# Substitutions in a minibinder against a Petrotoga sibirica transposase-like protein

The target is a transposase-like protein from Petrotoga sibirica, possibly a single domain of it.

Target sequence: MPKRRFTPEEKMNIVLEGLRGDIKKAEICRQYNIYPSDLQRWTDQFMNGGLEGLKANGNKPKEDPRIKELEDQVKKLEKTIVDLSIENQILKKKWTRPVRLS

Starting binder sequence: SDSEEEVKKKLEKKKAEAKAFIKYSEEQIKEYSEWLEELERSGSPADEGEAEELKEVLVELRRQLNRLRSFVQSVSD

Predicted structure:
């Protein structure tokens, strides 16, 4: 049992810090005043949750279908704008036609 | 709710950005299509090769433009 309570967001950030490997896990445990078993348990939970999330359509970031549909529409517009922007950049990169001369 | 209203405002902003980018891309297609015609009239083998490459990019640009137009229309009703 850790010495204080951590929010799910705090646990996730601590696990990610350990996975990045910039700091040894023992030092992470000292910094956050947790046992190595706590960090290992949270890491296992994170990995299992991530795997389940990648396997299935069980992700439920929002409950309201209207908001989700609107957000999906925004995302699709953004992606399509980016795709079109890529083609415009290919055009400009390869063919420089001076439009200011006309 | 505030969240729904915020997303609606974001959607309207993105629709406006898309429409402006559609207009910009139409202008690019027009200008580079005119250049393509010049390359095709040249008769030089180097210009013929450039014309073929430019044609391929313009086909893909038109495809992406049409996809954006269709989606903007579908979310505007």
């Amino acid at each position: 049992m850790p010495k204080r309570r951590f929010t799910p967001e705090e646990k996730m950030n601590i696990v990610l810090e350990g996975l990045r490997g910039d700091i040894k896990k023992a030092e992470i445990c000292r910094q956050y005043n947790i046992y190595p078993s706590d960090l290992q348990r949270w890491t296992d939970q994170f990995m299992n949750g991530g795997l389940e999330g990648l396997k299935a359509n069980g992700n439920k970031p929002k409950e309201d279908p209207r908001i989700k549909e609107l957000e999906d529409q925004v995302k699709k517009l953004e992606k399509t704008i980016v795709d079109l922007s890529i083609e415009n950049q290919i055009l400009k990169k390869k063919w420089t036609r001076p439009v200011r001369l006309s | 709710s505030d969240s729904e209203e915020e997303v609606k405002k974001k959607l309207e902003k993105k629709k406006a950005e898309a429409k402006a980018f559609i207009k910009y891309s139409e202008e690019q297609i027009k200008e580079y299509s005119e250049w393509l015609e010049e390359l095709e009239r040249s008769g030089s083998p180097a210009d013929e090769g450039e014309a073929e490459e430019l044609k391929e990019v313009l086909v893909e640009l038109r495809r992406q433009l049409n996809r954006l137009r269709s989606f903007v229309q579908s979310v505007s009703d």

All structures, and all gains, losses and neutral effects described here, are estimated by computation rather than measured.

## 1. F21E/E50I/R67S/V75Q

The binder substitutions F21E/E50I/R67S/V75Q leave predicted binding about level with the starting design, which is retained. Binder position 21 gives up contact with target I81 but forms a hydrogen bond to target N88, and the new Q75 adds one to target Q73. Binder positions 50 and 67 remain peripheral. The added polar contacts may offset the lost packing.

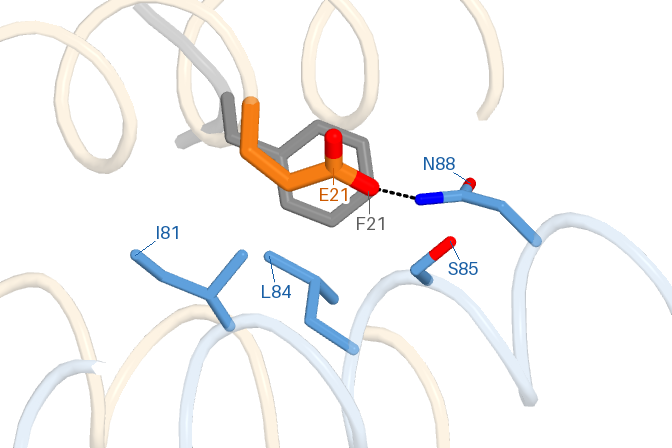
F21E beside target I81, L84, S85 and N88, with the old side chain gray, the new one orange and target residues blue. Here and below, any dashes link polar atoms that lie close in one sampled model; the text counts only contacts that most of the models share.

## 2. E4P/K10R/Y32F/L61F

This variant, E4P/K10R/Y32F/L61F, is a poorer predicted binder than the start. In the binder's first helix, P4 loses the salt bridge to target R66, R10 only grazes target V74, and F32 lacks the hydroxyl that bonded to the backbone of target W95. Binder F61 keeps the leucine's partners, but the hydrogen bond from binder S25 to target N88 disappears. No single substitution can be blamed.

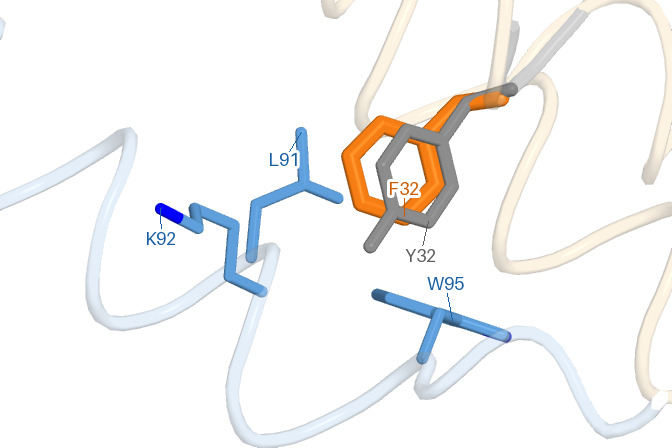
Y32F near target L91, K92 and W95, with the old binder overlaid on the new pose.

## 3. Q64G

Q64G is expected to reduce affinity sharply. The glutamine, in the binder's second helix, rests against target L84 and E87, whereas the glycine variant cannot be placed reliably on the target. Glycine removes the contacting side chain and may also destabilize the helix.

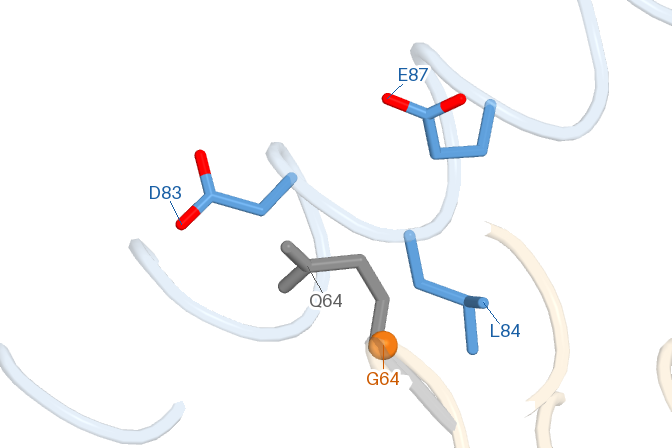
Q64G overlaid on the earlier design's pose, near target D83, L84 and E87.

## 4. V57S

V57S gives a predicted gain and becomes the best design so far. The valine in the second helix lies against target I90, L91 and W95, while serine only brushes L91 and W95. Reduced contact does not explain the gain, although relief of crowding is one possibility.

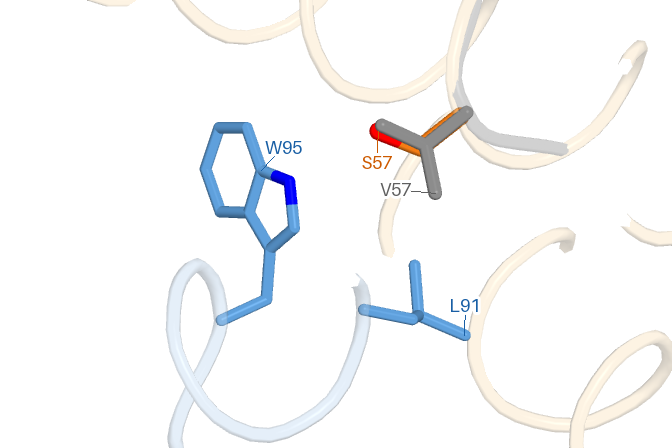
V57S near target L91 and W95, with the old binder overlaid on the new pose.

## 5. E53D

Added to the V57S design, E53D is predicted to be neutral and is not kept. The shorter acid loses the salt bridge to target K94 and lies against target W95 instead, suggesting that this charge pair is dispensable.

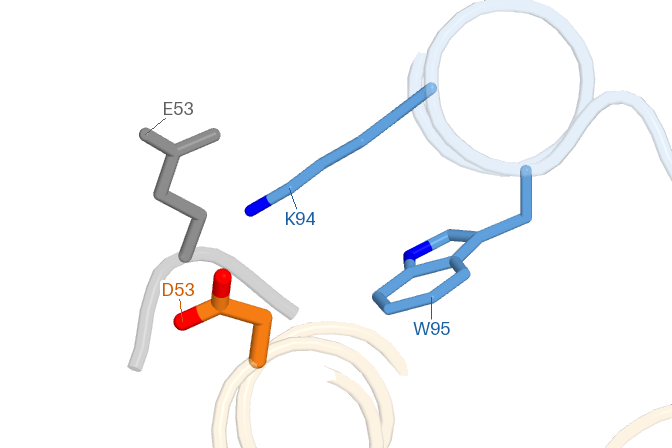
E53D beside target K94 and W95.

## 6. L54I

L54I makes no appreciable difference to modelled binding, and leucine stays. Both isomers contact target W95, whose broad indole ring appears to accept either branching pattern.

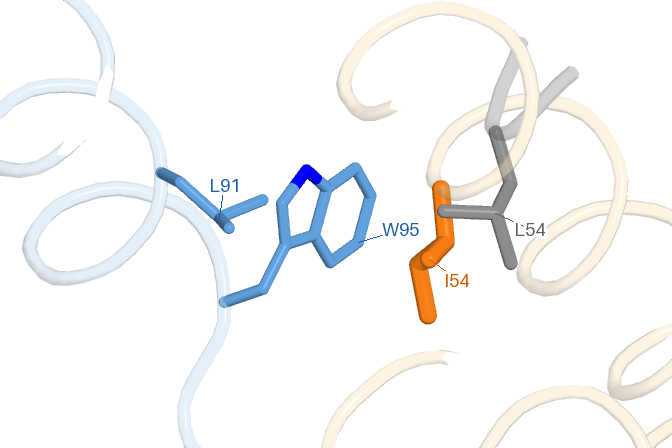
L54I beside target L91 and W95.

## 7. Q64L

With Q64L, the design is far less likely to bind, by the model. No dependable complex emerges to show what replaces the glutamine's contacts with target L84 and E87. Leucine favors helices and is similar in size, so flexibility alone cannot account for both this loss and that with glycine. The polar amide may matter beside the target's acidic side chains.

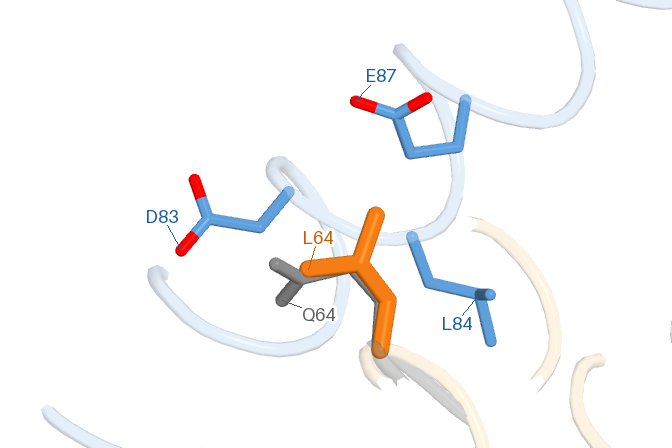
Q64L superimposed on the earlier design's pose, with target D83, L84 and E87.

## 8. W35R

W35R leaves expected affinity essentially unchanged and is not adopted. Late in the first helix, the tryptophan meets target loop residues R97 and P98, whereas arginine meets target W95. The hydrogen bond from binder Y24 to target K92 also goes, so this end of the interface seems to tolerate rearrangement.

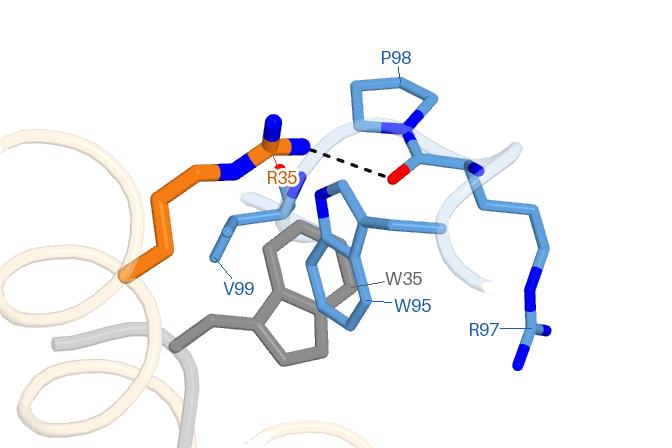
W35R beside target W95, R97, P98 and V99.

## 9. E4S/K14M/Y32N/Q64L

E4S/K14M/Y32N/Q64L brings a large predicted loss against the V57S design, with no trustworthy bound arrangement. It removes the charges that paired with target R66 and E78, and the tyrosine that met target L91 and W95. Q64L alone already causes a large loss, so the cost of the other substitutions is unknown.

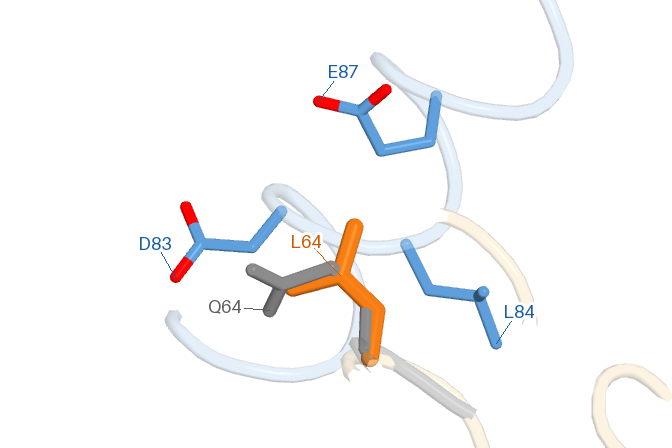
Q64L near target D83, L84 and E87, with this variant placed on the earlier design's pose.

## 10. V7P/K15F/Y24H/L61F

V7P/K15F/Y24H/L61F is expected to reduce affinity. Binder P7 shifts from target E71 toward I67, binder F15 stays marginal, and binder H24 loses the hydrogen bond to target K92. Binder F61 additionally reaches target L84 and L91, while binder S25 loses its contacts with target L84 and N88. Both L61F variants lack that serine's hydrogen bond, hinting that the ring crowds this region, though both also put proline in the first helix.

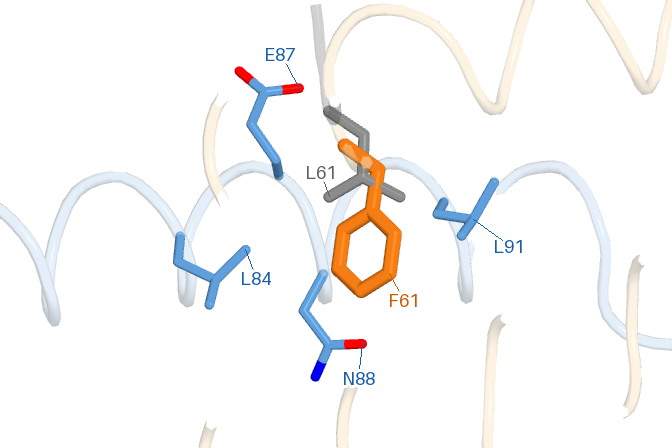
L61F among target L84, E87, N88 and L91.

## 11. L68E

L68E makes a much poorer predicted binder. The leucine in the second helix sits against target T80 and I81, and the glutamate variant has no convincing placement. The likely cause is the cost of burying a charge against a largely nonpolar surface.

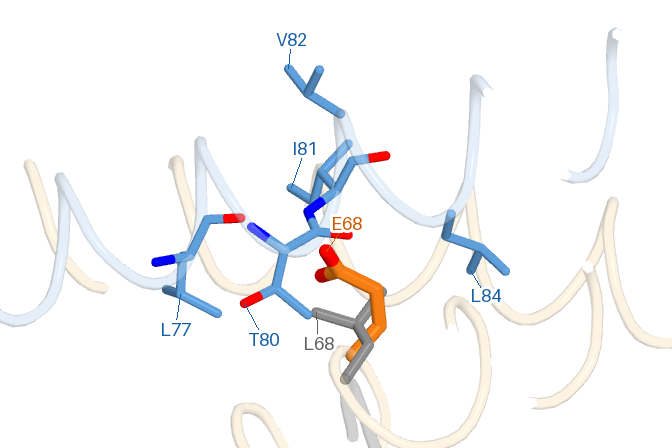
L68E overlaid on the earlier design's pose, near target L77, T80, I81, V82 and L84.

## 12. V7S/S25R/L61E/V72N

By the model, V7S/S25R/L61E/V72N is far less likely to bind, and its bound geometry is uncertain. Previously, binder V7 met target L70 and E71, while binder V72 hardly reached the target. Arginine may be too large for the serine's site by target L84 and N88, and the new glutamate may repel target E87, but neither effect is isolated.

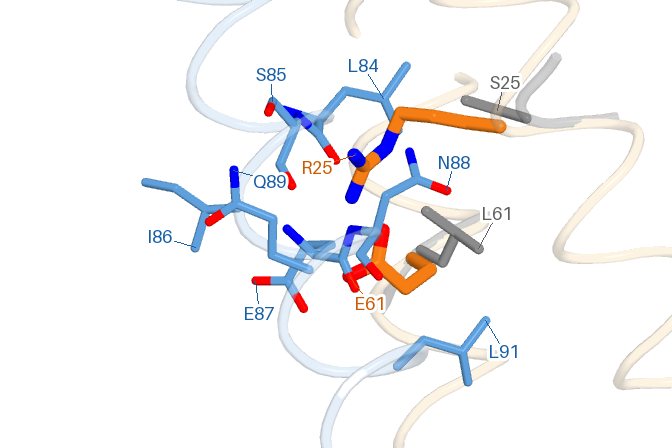
L61E and S25R on the earlier design's pose, near target residues including L84, E87, N88 and L91.

## 13. Y32F/E60R/Q64W/V75L

A large predicted loss follows Y32F/E60R/Q64W/V75L. Arginine could in principle pair with target E87, but no reliable complex is available to show this. The variant also removes the hydroxyl bonded to target W95 and enlarges the side chain facing target Q73. Q64W is the leading suspect, given the other replacements of that glutamine.

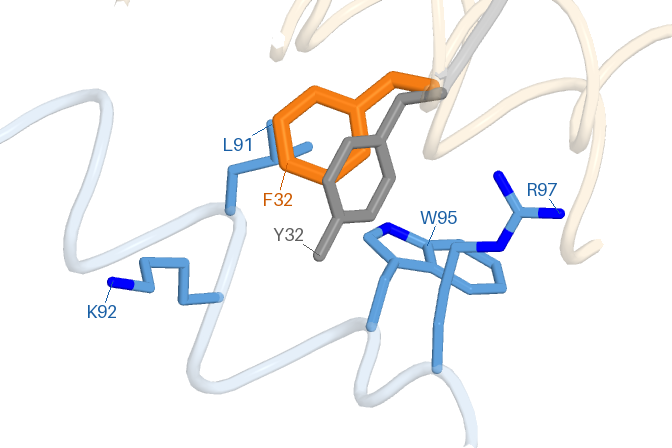
Y32F on the earlier design's pose, near target L91, K92, W95 and R97.

## 14. E4Y/K10A/Y32F/E60G

E4Y/K10A/Y32F/E60G is predicted to bind about as well as the V57S design, which remains the best design so far. Binder Y4 trades a salt bridge for packing along target R66, I67 and L70, and binder A10 largely withdraws from target V74. Binder F32 still meets target L91 and W95 without the hydrogen bond. E60G removes an acid near target E87, which may compensate for lost contacts.

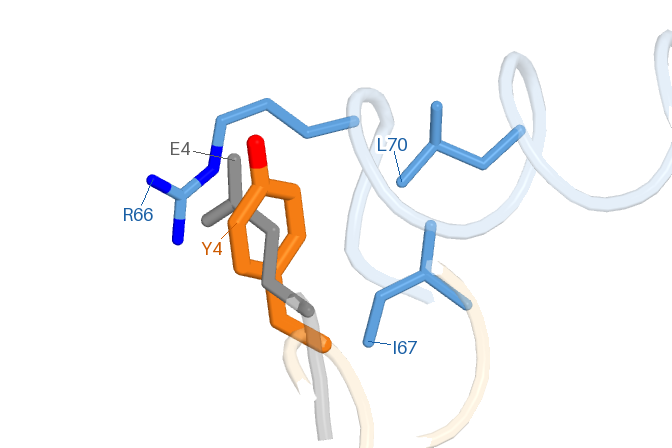
E4Y beside target R66, I67 and L70.

## 15. F21L

F21L is expected to enhance affinity and is carried forward with V57S. Leucine keeps the contacts with target I81 and L84 and releases target S85, while binder L68 now also reaches target L84. A smaller nonpolar side chain may let both binder helices settle around this patch.

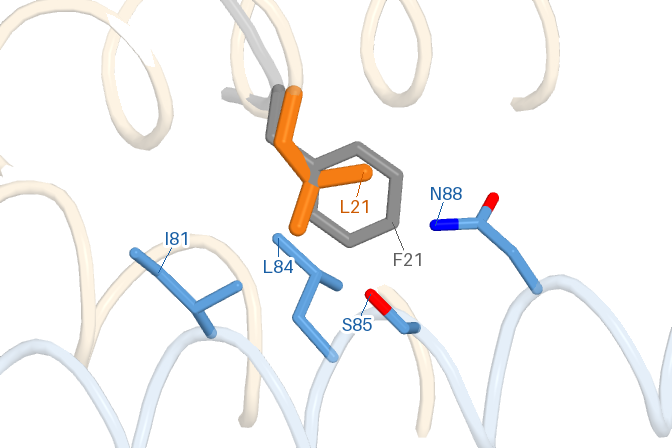
F21L beside target I81, L84, S85 and N88.

## 16. E60P/L61V/R67L/F71L

E60P/L61V/R67L/F71L yields a predicted gain over the F21L/V57S design and is kept. Binder P60 contacts target E87 without a like charge, although proline usually strains a helix. Binder V61 exchanges target N88 for L91, which binder L58 now also meets. R67L gives up both a salt bridge to target D83 and an unfavorable approach to target K79, resting on target T80 instead. Binder L71 moves from target L77 to K76 and T80, and binder Q64 shifts from target E87 to D83. Less repulsion and rearranged packing may both contribute, but the credit belongs to the set.

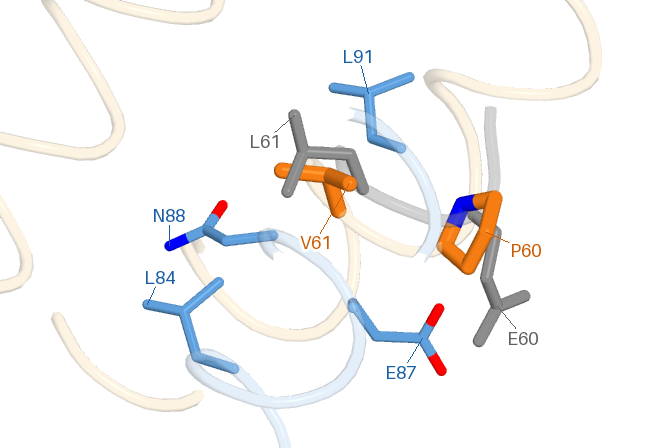
L61V and E60P beside target L84, E87, N88 and L91.

## The resulting design and what the predictions favor

The overall best design carries F21L/V57S/E60P/L61V/R67L/F71L and is a far better predicted binder than the start.

Final binder sequence: SDSEEEVKKKLEKKKAEAKALIKYSEEQIKEYSEWLEELERSGSPADEGEAEELKESLVPVRRQLNLLRSLVQSVSD

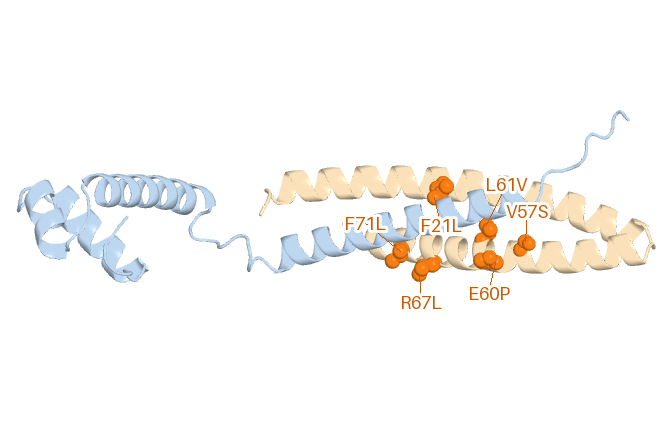
The final complex, with the target pale blue, the binder pale orange and side chains that differ from the start as orange spheres.

The predictions favor a binder whose two helices cover the nonpolar stripe of the target helix, particularly target I81, L84 and L91. The clearest requirements in the binder are glutamine at 64 and a nonpolar residue such as leucine at 68. Leucine is preferred to phenylalanine at 21, and serine to valine at 57, where the final model shows a hydrogen bond to target W95. Binder P60, V61, L67 and L71 are favored as a group. The best design also retains S25, bonded to target N88, and an aromatic ring at 32 against target L91 and W95.

Binder positions 35, 53 and 54 each tolerate the alternative tried. The predictions argue against replacing binder Q64 or placing an acid at 68. More tentatively, because the evidence comes from combined substitutions, they disfavor a bulky or acidic residue at 61, arginine at 25 and proline early in the first helix.